A tyrosine on a loop, with an aspartate beside it, is the landmark of this site on the NfeD-like C-terminal domain-containing protein from Cyanobacteriota. The binder is a nanobody, and numbering runs sequentially along each chain.

Target: MNLPHTVELFKEQKKARVEHTITPSVKGRVFYEGTYWPARVYQAADAAVADYAMDVSSWVTVIGRQGLTLLVVPQITSTYV

Starting nanobody: EVQLVESGGGLVQPGGSLRLSCAASGFTFDRYVMSWVRQAPGKGLEWVAVILPGNGYTDYVDSVKGRFTISRDNAKKSLYLQMNSLRAEDTAVYYCARVKLSGGRITDIGPVRGQGTLVTVSS

Backbone model:
């Protein structure tokens, strides 16, 4: 059995809707391409825990996968602050 | 004491380049989403670029995509903005900011930004 935990980054990045809240420290769940997937924020192994969240019903950008887990980032929009 | 100090602004001709720097202190820099925002004369604050901690993912307002590059150096606690192909409409005071994302929106720029650095693009 070979279980590579290789991160696969997608060439085309699509959106997913958050079902369970995702933070850099807590895996969650998204609805993506017709079904539900576990999802986490991708971070370097030694990175400090970041201070942001992707809340239920918000949209995120799926940038890749590792095994069965999708790798996501917040969908950052151009808005005035 | 949290501080952000911008530098690198100046007068430049259209098509020129500038590199802005921001020195951060007083907080755990590598844990925070950082951003460059700007304020043109007579306008509100506009976010320009954002960089996520941990993965280095970046995003830009459409008007600067392909011309501006945000980057960070966590060891030096520094944030940068490389600005190429500058245009008159890029004239603004540029601020380094520590920001918060919630629901995919930038929500907490509050008092955690510097004094700004002026960029003037004029022929």
């Amino acid at each position: 059995m070979n279980l590579p935990h290789t991160v696969e980054l997608f060439k085309e990045q699509k959106k997913a809707r958050v079902e369970h809240t995702i933070t850099p420290s807590v895996k969650g769940r998204v609805f993506y391409e017709g079904t539900y997937w576990p999802a986490r924020v991708y971070q370097a192994a030694d990175a400090a825990v970041a201070d942001y969240a992707m809340d239920v019903s918000s949209w995120v950008t799926v940038i890749g996968r590792q095994g069965l887990t999708l790798l996501v980032v917040p969908q950052i929009t151009s808005t005035y602050v | 004491e949290v501080q952000l100090v911008e530098s690198g602004g100046g007068l430049v001709q259209p098509g020129g380049s500038l590199r802005l720097s921001c020195a951060a202190s007083g907080f755990t820099f590598d844990r925070y989403v950082m951003s460059w925002v700007r304020q043109a004369p007579g306008k509100g604050l506009e976010w320009v670029a954002v960089i996520l901690p941990g993965n280095g993912y970046t995003d830009y307002v459409d008007s600067v995509k392909g011309r501006f590059t945000i980057s960070r150096d966590n060891a030096k606690k520094s944030l940068y903005l490389q600005m190429n192909s500058l245009r008159a409409e890029d004239t603004a005071v540029y601020y380094c900011a520590r920001v918060k994302l919630s629901g995919g929106r930038i929500t907490d720029i509050g008092p955690v930004r510097g004094q700004g650095t002026l960029v003037t693009v004029s022929s």

Every structure and every verdict on binding here comes from computation, not experiment.

That tyrosine is target Y52, and at the start it meets the binder's V33 in CDR1 and L52 and P53 in CDR2. CDR3 and several framework residues lie along the target's tail, from P74 to V81. Each step alters the running best, initially the starting nanobody, and is judged against it.

What happens with L to K at position 52 of the binder?

Prediction: A large loss. Binder L52 rests against target Y52, V73 and P74, whereas the lysine variant cannot be placed reliably. A charge probably suits this nonpolar patch poorly.

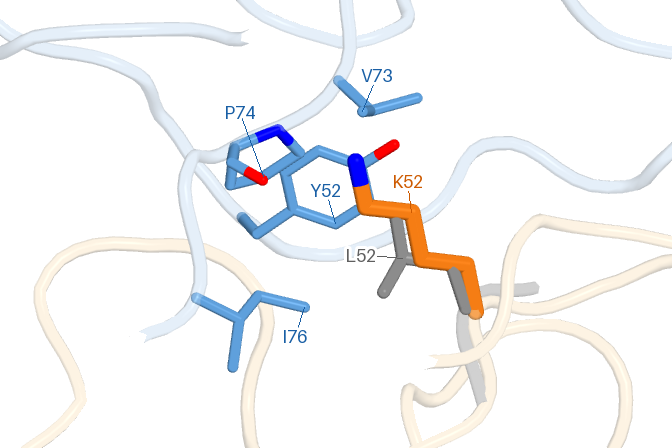
L to K at position 52, overlaid on the earlier pose, with the old side chain gray, the new one orange and target Y52, V73, P74 and I76 blue. These views use one predicted model apiece and draw its polar contacts as dashes; the text counts only contacts that most of the models share.

What about L to S at position 52, together with K to R at position 100 in CDR3?

Prediction: The modelled interaction gets far weaker, and no dependable pose emerges. Binder K100 only grazes target D51, so removing the leucine is the likelier cause, though the pair cannot be separated.

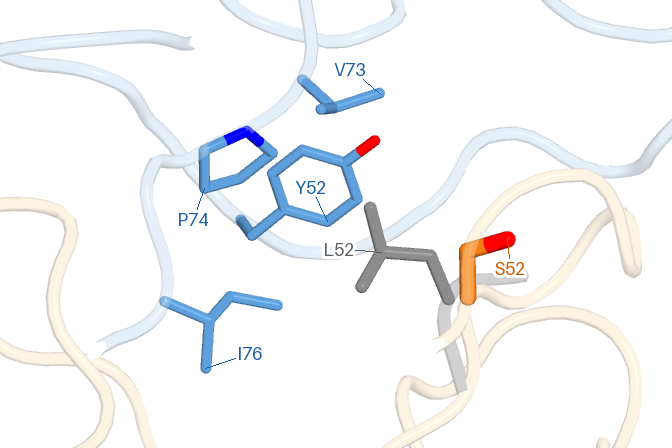
L to S at position 52, overlaid on the earlier pose beside target Y52, V73, P74 and I76.

How does CDR2 take P to E at position 53 with D to K at position 59?

Prediction: A loss, so the start remains the running best. Binder P53 touches target A50 and Y52, and binder D59 touches target I76. The variant's placement is too uncertain to tell which substitution is responsible.

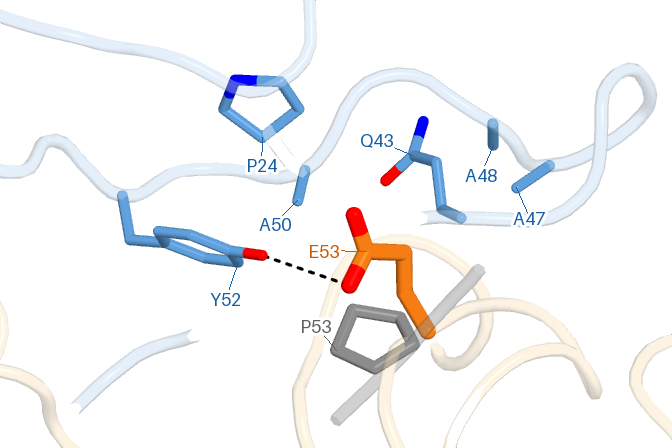
P to E at position 53, near target A48, A50 and Y52.

What follows from S to R at position 102, in CDR3?

Prediction: A gain, and this becomes the running best. The serine hardly reaches target A53 and D55. Arginine lies against target D51 and A53 and hydrogen-bonds to the D51 backbone, which also gains a bond to the backbone of binder L101. The longer side chain seems to secure CDR3 against this loop, although binder L45 loses target V81.

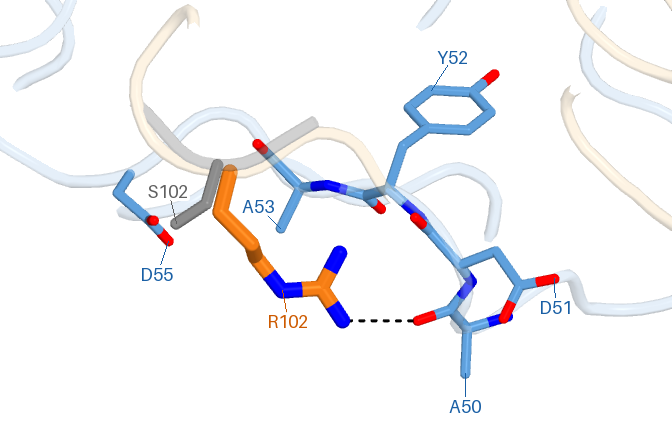
S to R at position 102, with target D51, A53 and D55.

And V to Y at position 33, in CDR1?

Prediction: The modelled interaction weakens sharply. Valine sits against target Y52, and with tyrosine the binder finds no convincing position. The ring may be too bulky for the space.

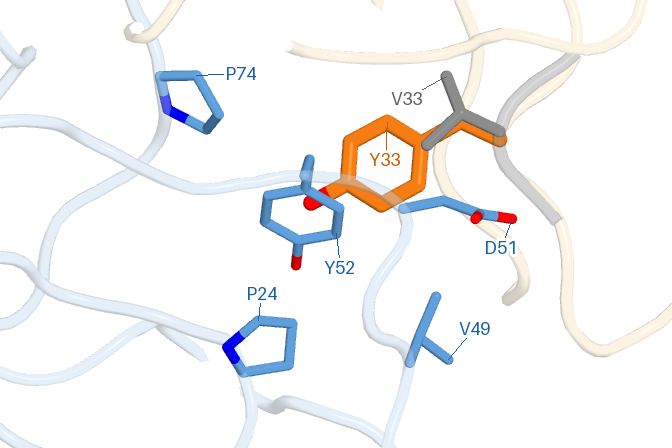
V to Y at position 33, overlaid on the earlier pose near target D51, Y52 and P74.

What does G to S at position 104 do in CDR3?

Prediction: It brings a loss. Glycine bonds to target T77 through its backbone. Serine keeps the backbone pairing and adds a bond to the target's Q75 backbone, while binder G103 gains one to target A53. However, binder L101 loses its bond to target D51. The loop may be rearranging, but the contacts alone do not explain the result.

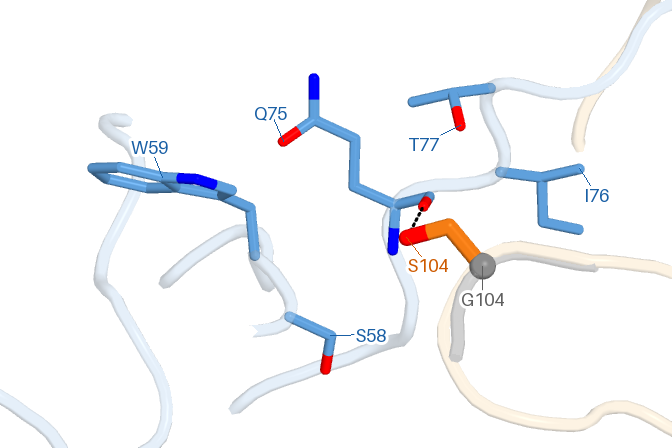
G to S at position 104, beside target Q75, I76 and T77.

What if Y to R at position 32 comes with L to I at position 101?

Prediction: The modelled interaction gets stronger, and both substitutions carry forward. In CDR1, Y32 has no lasting contact, whereas R32 forms a salt bridge with target D51. Binder V33 also gains a backbone bond to that aspartate. In CDR3, isoleucine keeps leucine's backbone bonds and its contacts with target Y52, P74 and I76. The charge pair is a tempting explanation, but neither substitution is tested alone.

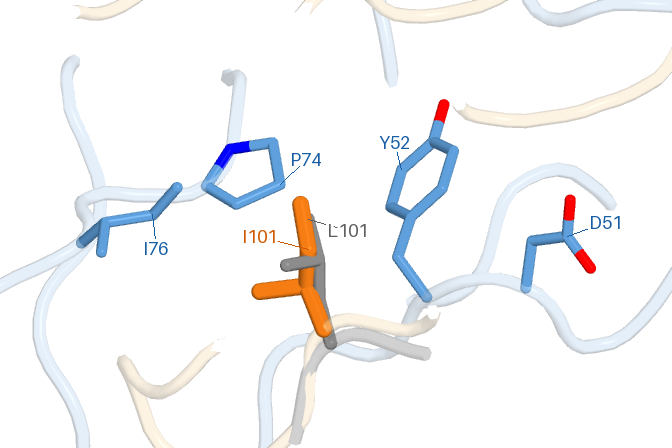
L to I at position 101, among target D51, Y52, P74 and I76.

How does N to S at position 55, in CDR2, compare?

Prediction: About level, so the asparagine stays. Serine gives up the side-chain hydrogen bond to the backbone of target Y42, yet still touches target Y42 and Q43 and pairs with the Q43 backbone. That side-chain bond appears dispensable.

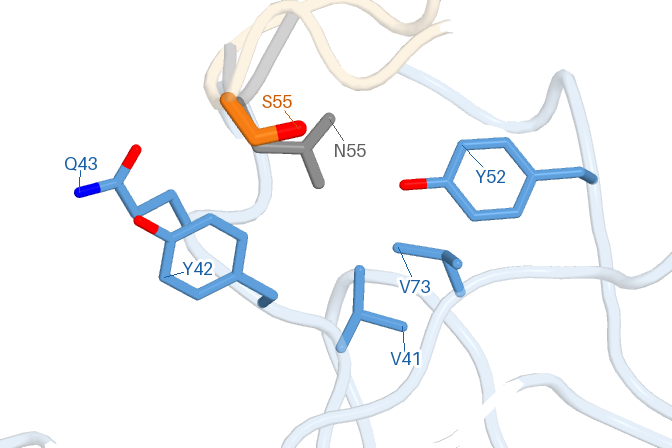
N to S at position 55, next to target Y42 and Q43.

What comes of V to N at position 33?

Prediction: A loss. Asparagine hydrogen-bonds to the backbone of target D51 but lacks valine's close fit against target D51 and Y52. A polar group seems a poor exchange for a compact nonpolar one beside the aromatic ring.

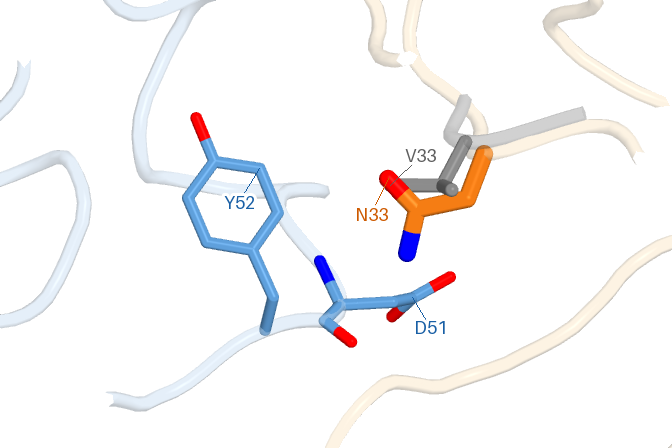
V to N at position 33, with target D51 and Y52.

Where does N to D at position 55 leave the binder?

Prediction: With a weaker modelled interaction. Aspartate still touches target Y42 and Q43 but loses the hydrogen bonds to both. Since serine keeps the Q43 backbone pairing and holds level, the cost plausibly lies in losing that pairing or in adding a negative charge.

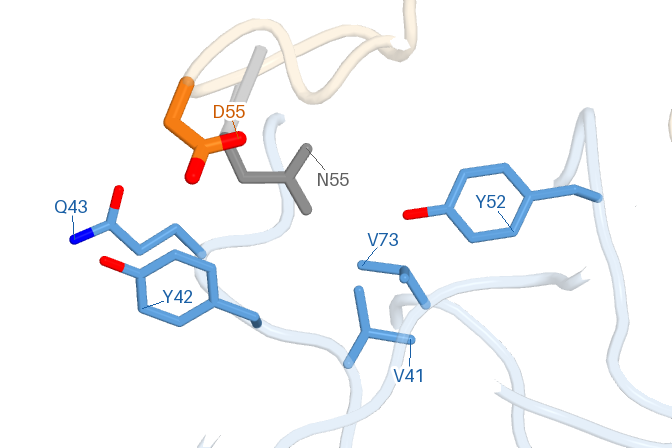
N to D at position 55, next to target Y42 and Q43.

What should we expect from L to V at position 52?

Prediction: A large loss. Leucine spans target Y52, V73 and P74, while valine reaches only the tyrosine. Binder V33 also loses target D51, and binder V50 loses target I76, though binder Y57 picks up target P74. Nonpolar character is apparently not enough here without leucine's length and shape.

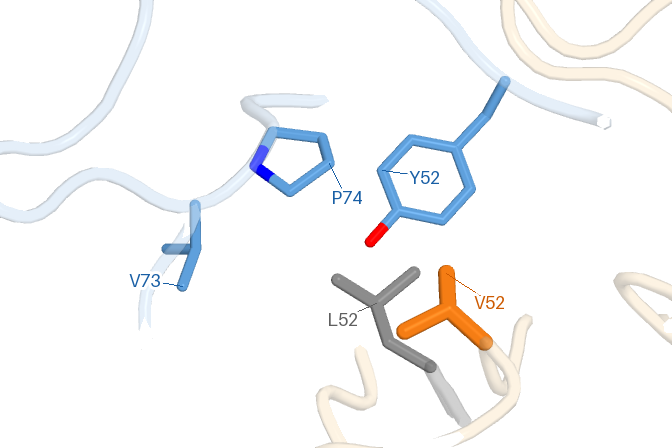
L to V at position 52, facing target Y52, V73 and P74.

And R to L at position 31, in CDR1?

Prediction: Little changes, and the arginine is kept. It only brushes target A47 and D51, while leucine settles against A47. This position seems to lie at the rim, where the extra contact counts for little.

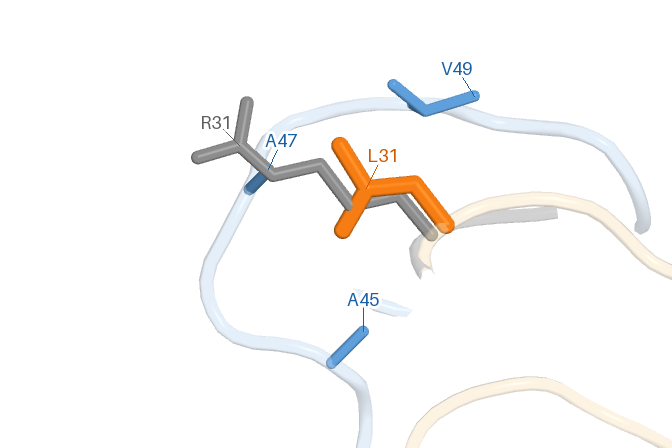
R to L at position 31, near target A45, A47 and V49.

How does V to Y at position 33 fare now that binder R32 is its neighbour?

Prediction: Again the loss is large. Valine now touches target D51 as well as Y52, and the tyrosine variant has no trustworthy pose. Crowding remains a reasonable reading.

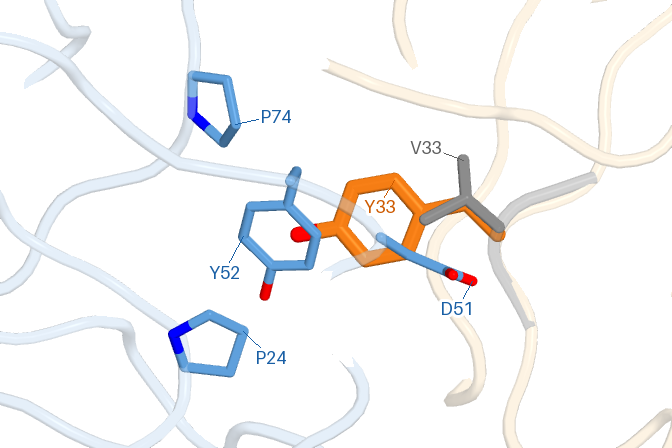
V to Y at position 33, overlaid on the earlier pose by target P24, D51, Y52 and P74.

What is the effect of R to Y at position 102?

Prediction: The modelled interaction holds steady, and arginine stays. In the running best it touches target A53 and forms a salt bridge with target D55. Tyrosine instead lies along target D51, Y52 and A53 and bonds to the A50 backbone. Broader contact may compensate for the missing charge pair.

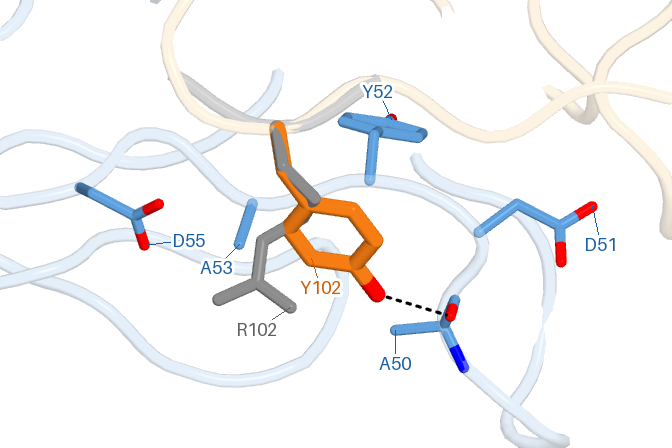
R to Y at position 102, with target A50, D51, Y52, A53 and D55.

What happens when N to G at position 55 joins I to L at position 101?

Prediction: The modelled interaction becomes much weaker. Glycine lets go of target Y42 and Q43. Leucine still meets target Y52, P74 and I76, but the backbone bonds to target D51 and A53 disappear. Leucine makes those bonds in an earlier design, so suspicion falls on the flexible glycine or on the combination.

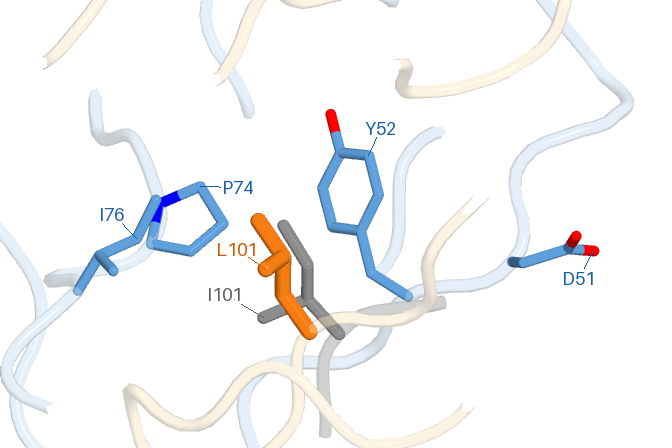
I to L at position 101, among target D51, Y52, P74 and I76.

What about G to Y at position 103, in CDR3?

Prediction: A gain, giving a new running best. Tyrosine preserves glycine's backbone hydrogen bond to target D55 and also rests against that residue. The added surface probably accounts for the improvement, even though binder L52 slips away from target V73.

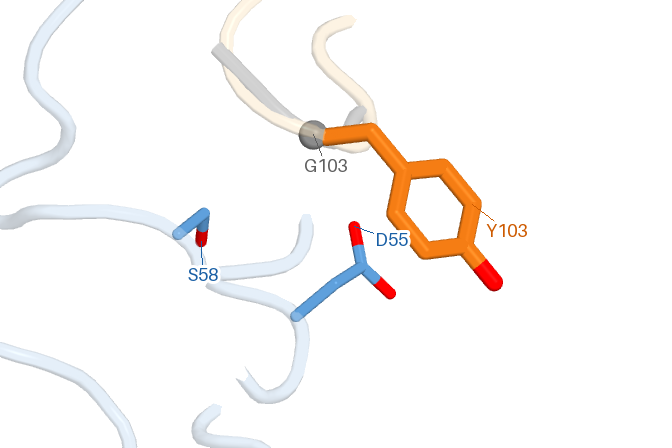
G to Y at position 103, beside target D55 and S58.

How do G to W at position 54 and G to Y at position 104 work together?

Prediction: The result is a large loss, with no reliable placement. Binder G54 skims target Q43 and A45, and binder G104 pairs with the backbone of target T77. Either site may lack room for a ring or need glycine's backbone freedom, an idea that also fits the earlier serine at position 104.

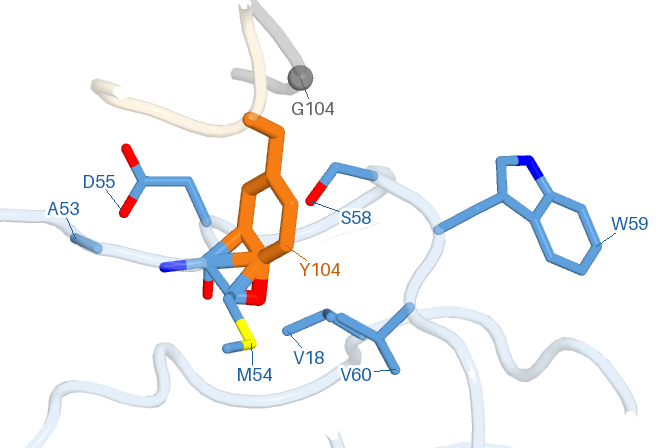
G to Y at position 104, near target A53, D55, S58 and W59.

What follows from Y to G at position 103 with I to G at position 106?

Prediction: A far weaker modelled interaction. Binder G103 scarcely reaches target D55, and position 106 no longer contacts target I76. The binder shifts, and its R32 loses the salt bridge to target D51. Undoing the tyrosine should cost something, and stripping the isoleucine probably removes further support from CDR3.

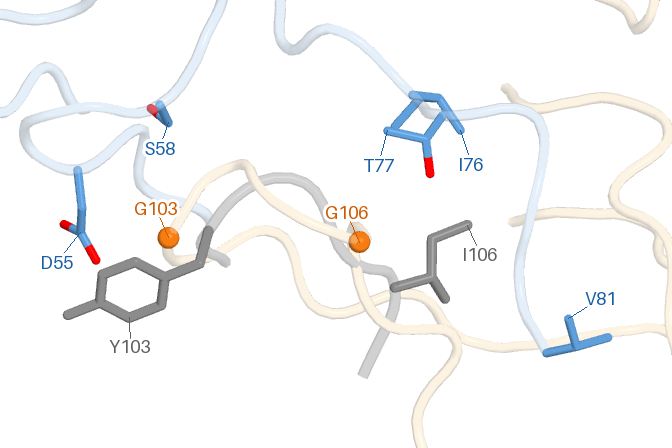
Y to G at position 103 and I to G at position 106, with target D55, S58 and I76.

What does V to Y at position 33 do with binder Y103 in place?

Prediction: Once more, a large loss. The new ring touches target Y52 but gives up valine's contacts with target D51. Binder L52 loses target Y52 and P74, and binder N55 loses its backbone pairing with target Q43. The ring appears to push CDR2 away, outweighing a new bond from binder Y103 to target D55.

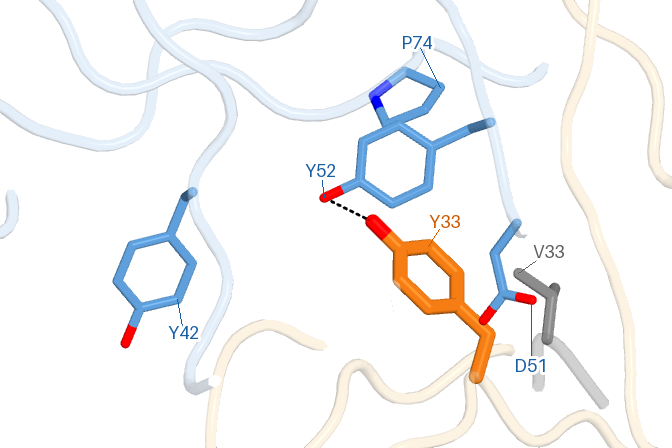
V to Y at position 33, among target Y42, D51, Y52 and P74.

The best design overall combines Y to R at position 32, L to I at position 101, S to R at position 102 and G to Y at position 103. It shows a large predicted gain over the start, and its interface is modelled with moderate confidence.

Final nanobody: EVQLVESGGGLVQPGGSLRLSCAASGFTFDRRVMSWVRQAPGKGLEWVAVILPGNGYTDYVDSVKGRFTISRDNAKKSLYLQMNSLRAEDTAVYYCARVKIRYGRITDIGPVRGQGTLVTVSS

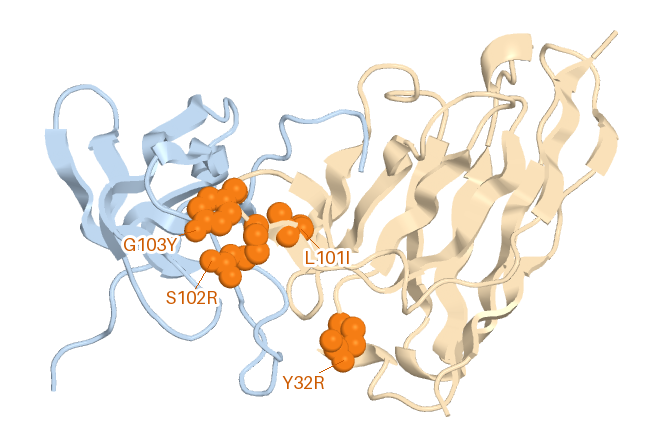
The final complex, with the target pale blue, the binder pale orange and side chains that differ from the start as orange spheres.

So what does this target want from a binder? Around target Y52, P74 and I76, the predictions favor closely fitted nonpolar side chains: valine at binder position 33, leucine at 52 and isoleucine at 101, where leucine makes similar contacts. Along the acidic loop bearing target D51 and D55, they favor side chains with reach: arginine at binder position 32 (tested only alongside I101), arginine or tyrosine at 102, and tyrosine at 103.

Backbone pairing appears to secure the edges, with asparagine or serine at binder position 55 against target Q43 and glycine at 104 against target T77. Binder I106 and framework residues L45, E46 and W47 line the target's tail. The predictions argue against a ring or a polar amide at binder position 33, a charged or shorter residue at 52, aspartate at 55 and a side chain at 104. They also disfavor the paired substitutions that put glycine at 55 or 106, or glutamate at 53 with lysine at 59.